Engineer: The target is a DUF2141 domain-containing protein from Brevundimonas.

Target sequence: MKLAIAAMVLGSASPAVASDLTLDIATPGRGGAIAVAVYSDAAAFRRGEGALMMRTVPCNGTGTTAVVLKGLPPGRYAVAAFHDTDGDGDLSLWPIGVPKEAYGFSNNARGRFGPPPFEAAAIDLPAGGIRRAIALR

Starting minibinder: MNREERRRMIEIMKRRVERMIRRGEGDAEEGERFLRRARELLRRYVETEDPEEKKKIKRQLLTHMAGLQ

Computed backbone of the complex, before any changes:
Amino acid sequence: MKLAIAAMVLGSASPAVASDLTLDIATPGRGGAIAVAVYSDAAAFRRGEGALMMRTVPCNGTGTTAVVLKGLPPGRYAVAAFHDTDGDGDLSLWPIGVPKEAYGFSNNARGRFGPPPFEAAAIDLPAGGIRRAIALR
Amino acid sequence: MNREERRRMIEIMKRRVERMIRRGEGDAEEGERFLRRARELLRRYVETEDPEEKKKIKRQLLTHMAGLQ
Repeated sequence: MKLAIAAMVLGSASPAVASDLTLDIATPGRGGAIAVAVYSDAAAFRRGEGALMMRTVPCNGTGTTAVVLKGLPPGRYAVAAFHDTDGDGDLSLWPIGVPKEAYGFSNNARGRFGPPPFEAAAIDLPAGGIRRAIALR
Repeated sequence: MNREERRRMIEIMKRRVERMIRRGEGDAEEGERFLRRARELLRRYVETEDPEEKKKIKRQLLTHMAGLQ
């Protein structure tokens, strides 16, 4: 009898489910760019390295910019976002020595010695997509 | 960034860490570990010439400093 490998076809050819994570990023100012980094791994999120996805979009609105992250499978993700006001990649400081760049994390989570815990920032992305707001400050 | 700006940023981070520890929001070992990584990231930021790599390190540094709030 043929070991008709037809069975191999069974599993799998199901289309990969991908969904959209839409982020409404509120910034304190206009201009520059918004950089978004998405993490699915807690250690990567803690280090700020190994983002699954990164996007940079212009910040040309009057307070809120929508960033759509496409192609993510349903799952848990943490997001870090930054407002790069001058776009040059150089670290900018106020006269009193603090950074000018606004930042934030999903769920508006906050950290203590570093970023917040992954669990505090985690968004559950369903197959149908989700929309969340992040306020940068 | 020049040497003075780098030194100033490190001093601000140290003062914030010390304040947090005085308030019971961490201990000296946690603070020392935080500052060691901050110094390393800042060093890499200054030494890196590639603009795209510099942006990545800047994001890591800003993310790391977020915990001082």

Analyst: All structures and outcomes here are computed rather than measured, with each verdict resting on a predicted interface.

Engineer: The first step makes two swaps in the binder, G67D and Q69F. What happens?

Analyst: G67, in helix 3, only grazes the target's G111 to G114 loop, while the terminal Q69 hydrogen-bonds to target Y103. The modelled interface improves, and both swaps enter the parent sequence, the best design so far. D67 forms salt bridges with target R110 and R137, plus backbone-mediated hydrogen bonds with Y103 and G111. F69 rests against target P99. Pairing an acid with arginines and covering a proline may both help, but their contributions can't be separated.

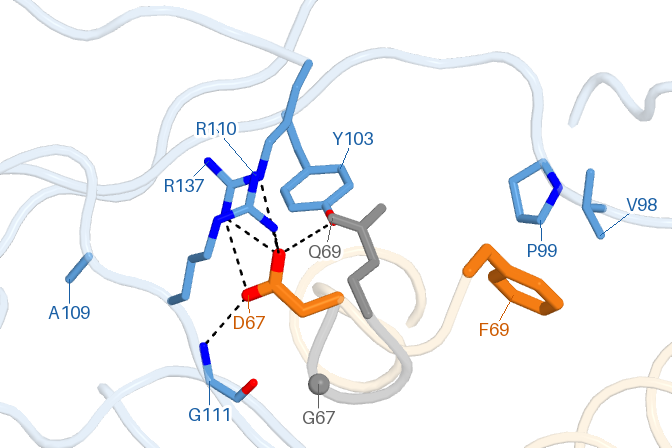
G67D and Q69F near target P99, Y103, R110 and R137, with old side chains gray, new ones orange and target residues blue. Only one of the repeated predictions is pictured each time, with dashes for its possible hydrogen bonds; some don't hold up in repeat predictions, and the text doesn't count them.

Engineer: What about T48A, in a binder loop?

Analyst: T48 has no lasting contact with the target. The swap is predicted to be harmless, and the parent sequence stays as it is. Alanine finds no partner either. Binder R37 loses its salt bridge to target E49, apparently at little cost.

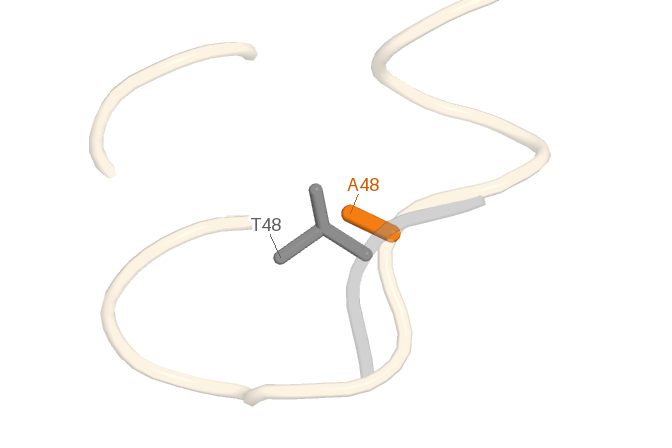
T48A, with no target residue close enough to draw.

Engineer: And I21V together with D67T?

Analyst: I21, in helix 1, brushes target F113, and D67 bridges to target R110 and R137. This pair underperforms in silico and is dropped. V21 still just brushes F113, while T67 meets target G111 and R112, hydrogen-bonding to the latter's backbone. Neutral threonine cannot replace the salt bridges, which is the likelier cause.

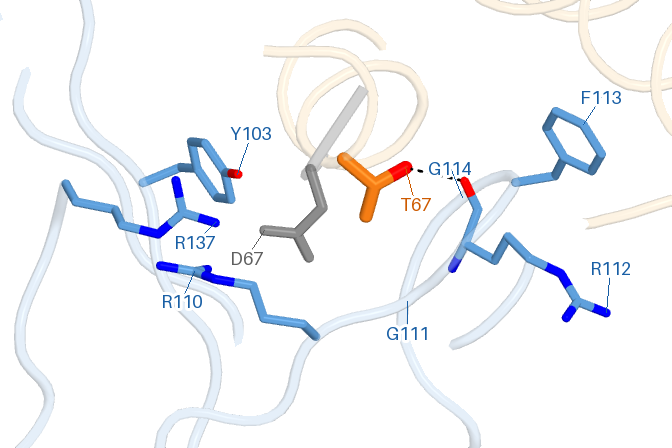
D67T beside target R110, G111, R112 and R137.

Engineer: How does R59Y in helix 3 fare?

Analyst: R59 lies against target F82. The swap is expected to enhance affinity and joins the parent sequence. Y59 touches both A35 and F82 of the target, so an aromatic ring probably suits this nonpolar patch better than a flexible, charged chain.

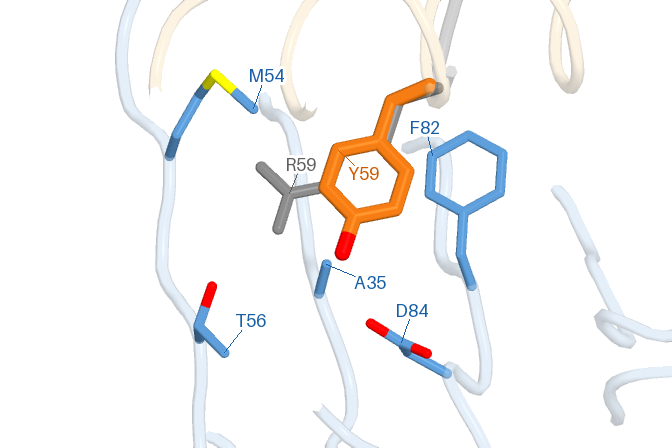
R59Y with target A35, M54, F82 and D84.

Engineer: The next step combines K58R and A66L, on the same helix.

Analyst: K58 forms salt bridges with target D84 and E101, and A66 nestles against target Y103 and F105. The modelled interface deteriorates sharply, so neither swap is kept. R58 preserves both bridges, whereas L66 stays on Y103 but loses F105. Leucine may be too large for alanine's place, though the bulkier arginine could also contribute.

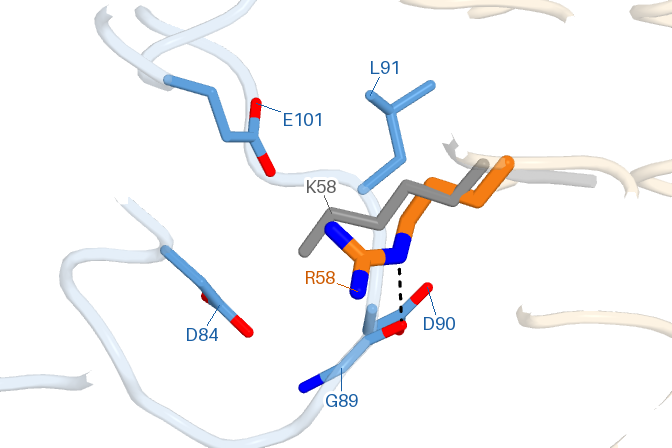
K58R among target D84, G89, D90, L91 and E101.

Engineer: What does R23N do in helix 1?

Analyst: R23 has no regular partner on the target. The swap is predicted to be tolerated, but isn't carried forward. N23 also stays out of the interface, which probably explains why losing the charge matters so little.

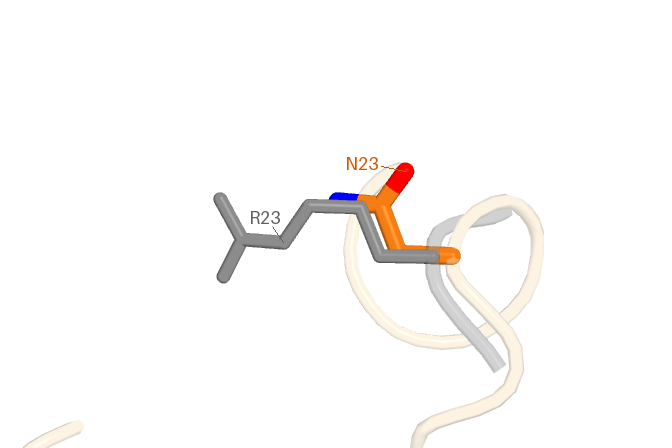
R23N, with no target residue within drawing range.

Engineer: And F34Y in helix 2?

Analyst: F34 leans on target F113. The modelled interface is about as good as before, and the parent sequence keeps phenylalanine. Y34 retains F113 and also reaches target G114. The shared ring seems to do the work, with little gained from the hydroxyl.

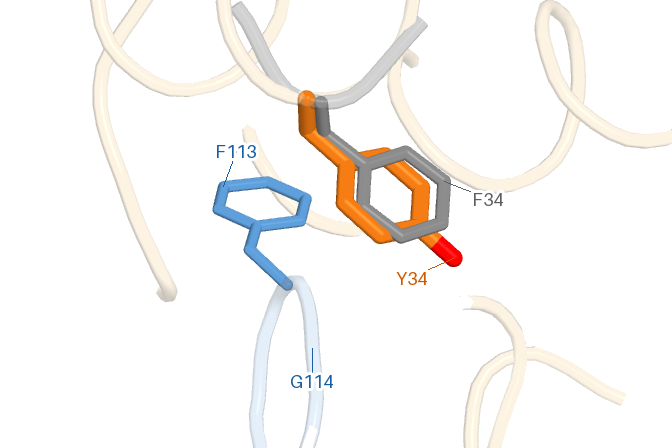
F34Y next to target F113 and G114.

Engineer: How about L62Y in helix 3?

Analyst: L62 sits among target F82, L91, P99 and E101. Tyrosine is predicted to be harmful and is set aside. It hydrogen-bonds to E101 and reaches target W94, but gives up L91 and P99. Binder M1 and E5 also lose hold of target L93. The larger ring may disturb a fit that suits leucine, outweighing the new hydrogen bond.

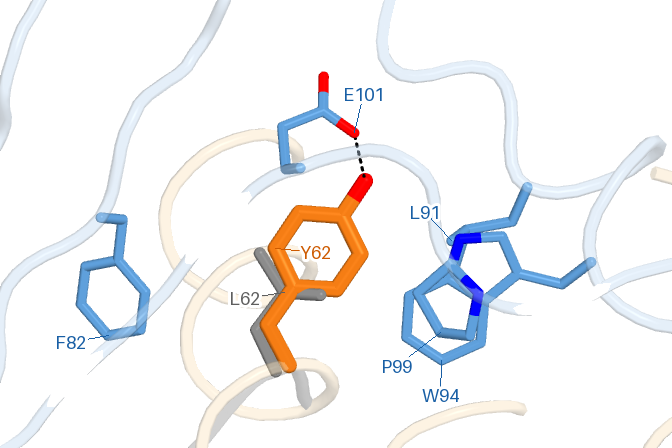
L62Y amid target F82, L91, W94, P99 and E101.

Engineer: What follows from E30D with F69V?

Analyst: E30, in helix 2, forms a salt bridge with target R112 and touches F113, while F69 covers target V98 and P99. The pair is expected to reduce affinity and isn't adopted. D30 keeps F113 without the bridge, and V69 reaches only V98. Both side chains are shorter, so lost reach at either position could be responsible.

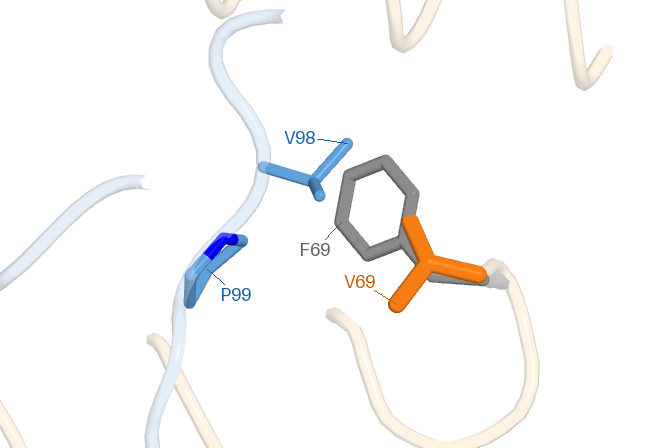
F69V alongside target V98 and P99.

Engineer: Suppose F34Y is paired with Y59R?

Analyst: F34 contacts target F113, and Y59 contacts target A35 and F82. This design underperforms the parent sequence in silico and is discarded. Y34 again adds target G114, while R59 keeps F82 but trades A35 for target M54. Since F34Y alone makes little difference, the return to arginine is the probable cause, consistent with the earlier R59Y step.

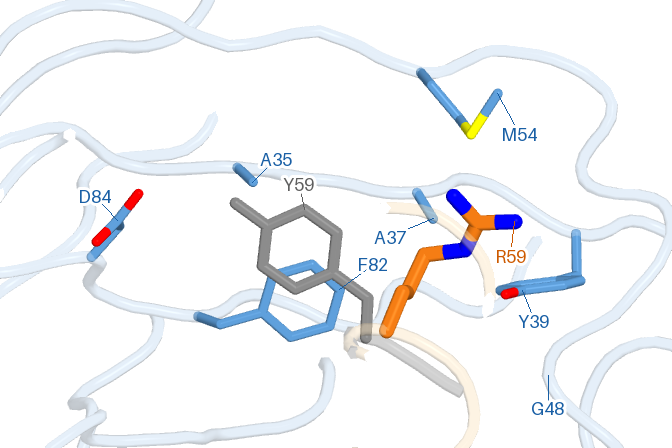
Y59R near target A35, M54 and F82.

Engineer: And F34Y with E25W?

Analyst: E25, in a binder loop, makes a backbone hydrogen bond to target R112, and F34 rests on target F113. The combination is predicted to be damaging, so the parent sequence stands. W25 lies against R112 without that bond, and Y34 stays on F113. Tryptophan is the main suspect, perhaps because it removes both a hydrogen bond and a negative charge near the arginine.

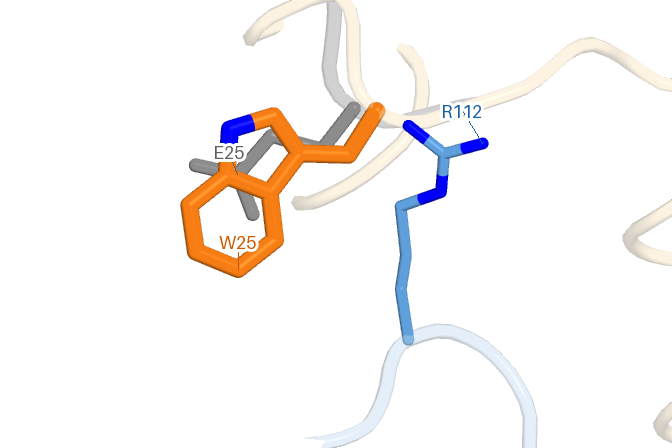
E25W beside target R112.

Engineer: The next step brings R43D and T63H. How do they do?

Analyst: R43, in helix 2, makes no consistent target contact, while T63, in helix 3, touches target F105 and P115. Together the swaps are predicted to be advantageous, and both enter the parent sequence. D43 remains off the interface. H63 keeps threonine's partners, adds target Y39, F45, G48 and F82, and hydrogen-bonds to the F45 backbone. Its ring plausibly fills this aromatic pocket more fully, although neither swap is tested alone.

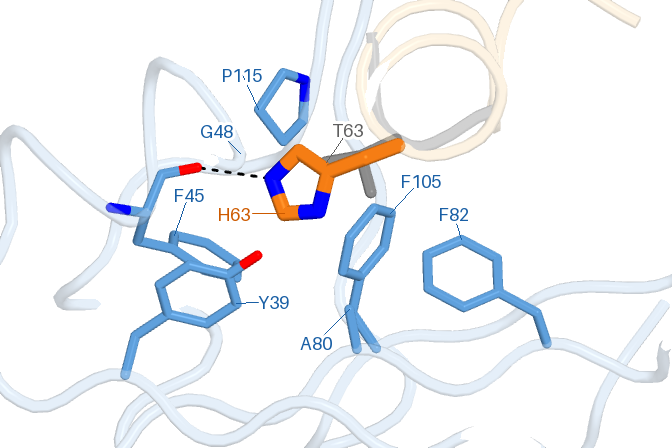
T63H among target Y39, F45, F82, F105 and P115.

Engineer: What about L62D with D67S?

Analyst: L62 contacts target F82, L91, P99 and E101. D67 engages target Y103, R110 and G111 and forms a salt bridge with R137. The modelled interface deteriorates, and both swaps are left behind. D62 touches Y103 but loses leucine's partners and puts a negative charge near the acidic E101. S67 keeps R110 and G111 but loses Y103 and the bridge. Repulsion, poorer nonpolar packing and the missing charge pair could all play a part.

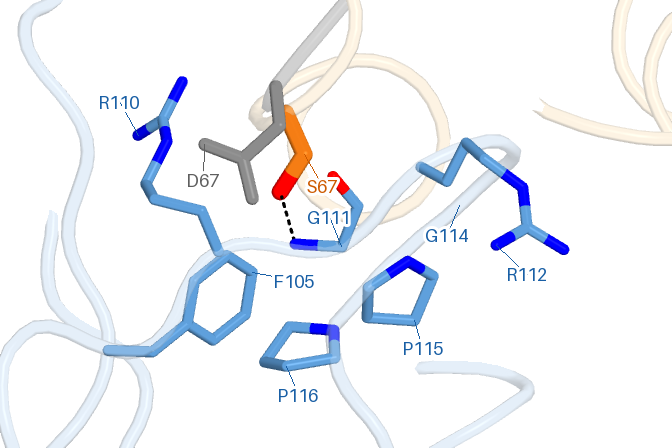
D67S near target R110, G111 and R112.

Engineer: How does the binder take D27P, in a loop?

Analyst: D27 has only a glancing contact with target F113. Predicted affinity is essentially unchanged, so aspartate stays. P27 merely skims target R112 and F113, suggesting that this peripheral position can accept a rigid residue without profiting from it.

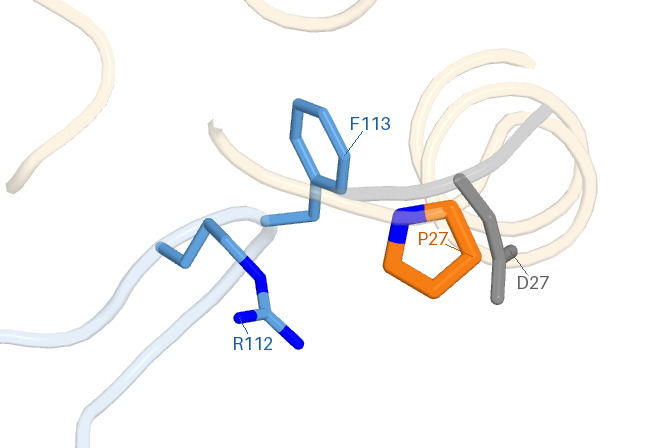
D27P with target R112 and F113.

Engineer: And G31V combined with H63K?

Analyst: G31, in helix 2, scarcely reaches target F113, and H63 occupies the target's aromatic pocket. The pair is expected to reduce affinity greatly and is rejected. V31 now presses on F113, and K63 keeps all of histidine's partners while adding target A80, so these contacts don't explain the drop. Burying lysine's charge may be costly, or valine may crowd the space glycine leaves. Helix 1 also loses contacts with target L93, V98 and P99.

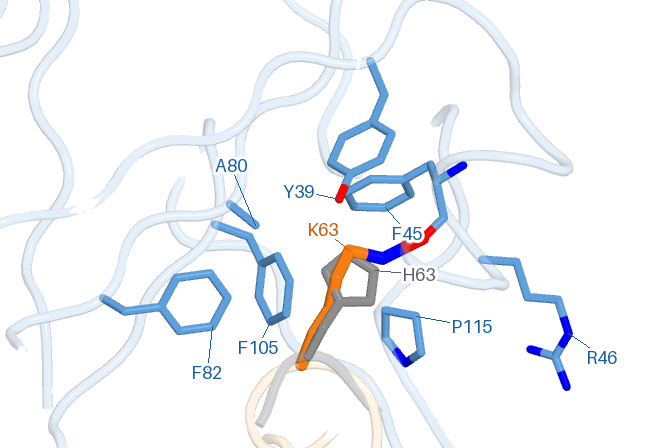
H63K amid target Y39, F45, A80, F82, F105 and P115.

Engineer: What happens with I21V and K58H?

Analyst: I21 lightly touches target F113, and K58 bridges to target D84 and E101. The pair is predicted to be tolerated, with no gain, and the parent sequence is retained. V21 settles against F113. H58 loses the salt bridges but contacts target L91 and hydrogen-bonds to E101. Those bridges therefore seem dispensable, unless valine is compensating.

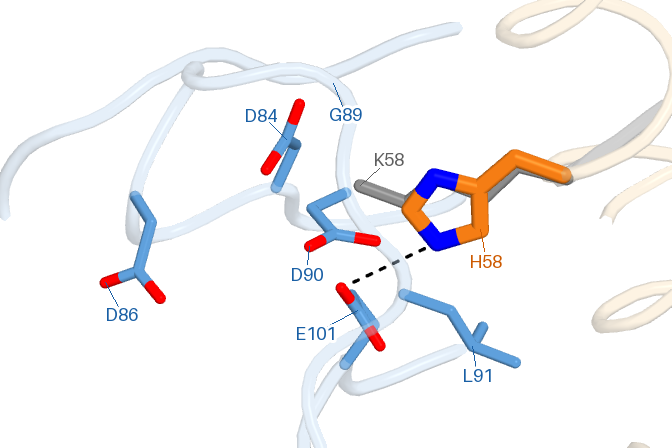
K58H near target D84, L91 and E101.

Engineer: Which design is best overall?

Analyst: The one carrying R43D, R59Y, T63H, G67D and Q69F. It far outperforms the starting binder in silico, and its interface is predicted with confidence.

Final sequence: MNREERRRMIEIMKRRVERMIRRGEGDAEEGERFLRRARELLDRYVETEDPEEKKKIKYQLLHHMADLF

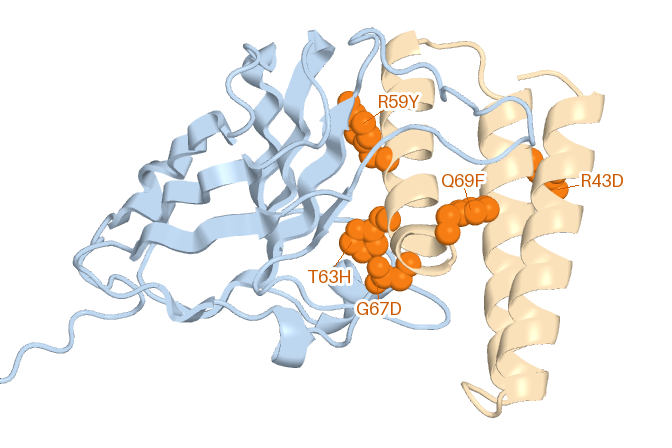
The whole final complex, with the target pale blue, the binder pale orange and side chains that differ from the start as orange spheres.

Engineer: So what does this target want from a binder?

Analyst: The predictions favor an interface centered on binder helix 3. Position 59 does better with tyrosine than arginine over target A35 and F82. Position 62 suits a medium-sized hydrophobic residue, leucine, among target F82, L91 and P99. Histidine at 63 appears to fit the target's aromatic pocket, with a small alanine at 66 against target Y103. An acid at 67 complements target R110 and R137, and phenylalanine at 69 spans target V98 and P99. The preferences at 63, 66, 67 and 69 come from paired swaps, so they are less certain.

Around that core, the models accept lysine or histidine at binder position 58 near target E101, and phenylalanine or tyrosine at 34 against target F113. They lean toward keeping the binder's glutamates at 25 and 30 near target R112. The swaps at binder positions 23, 27 and 48 offer little.

The predictions argue against tyrosine at 62 and, more tentatively, against an acid there, lysine at 63, extra bulk at 31 or 66, a neutral residue at 67 and a smaller one at 69. They favor matching size and charge to each patch of the target over simply adding contacts.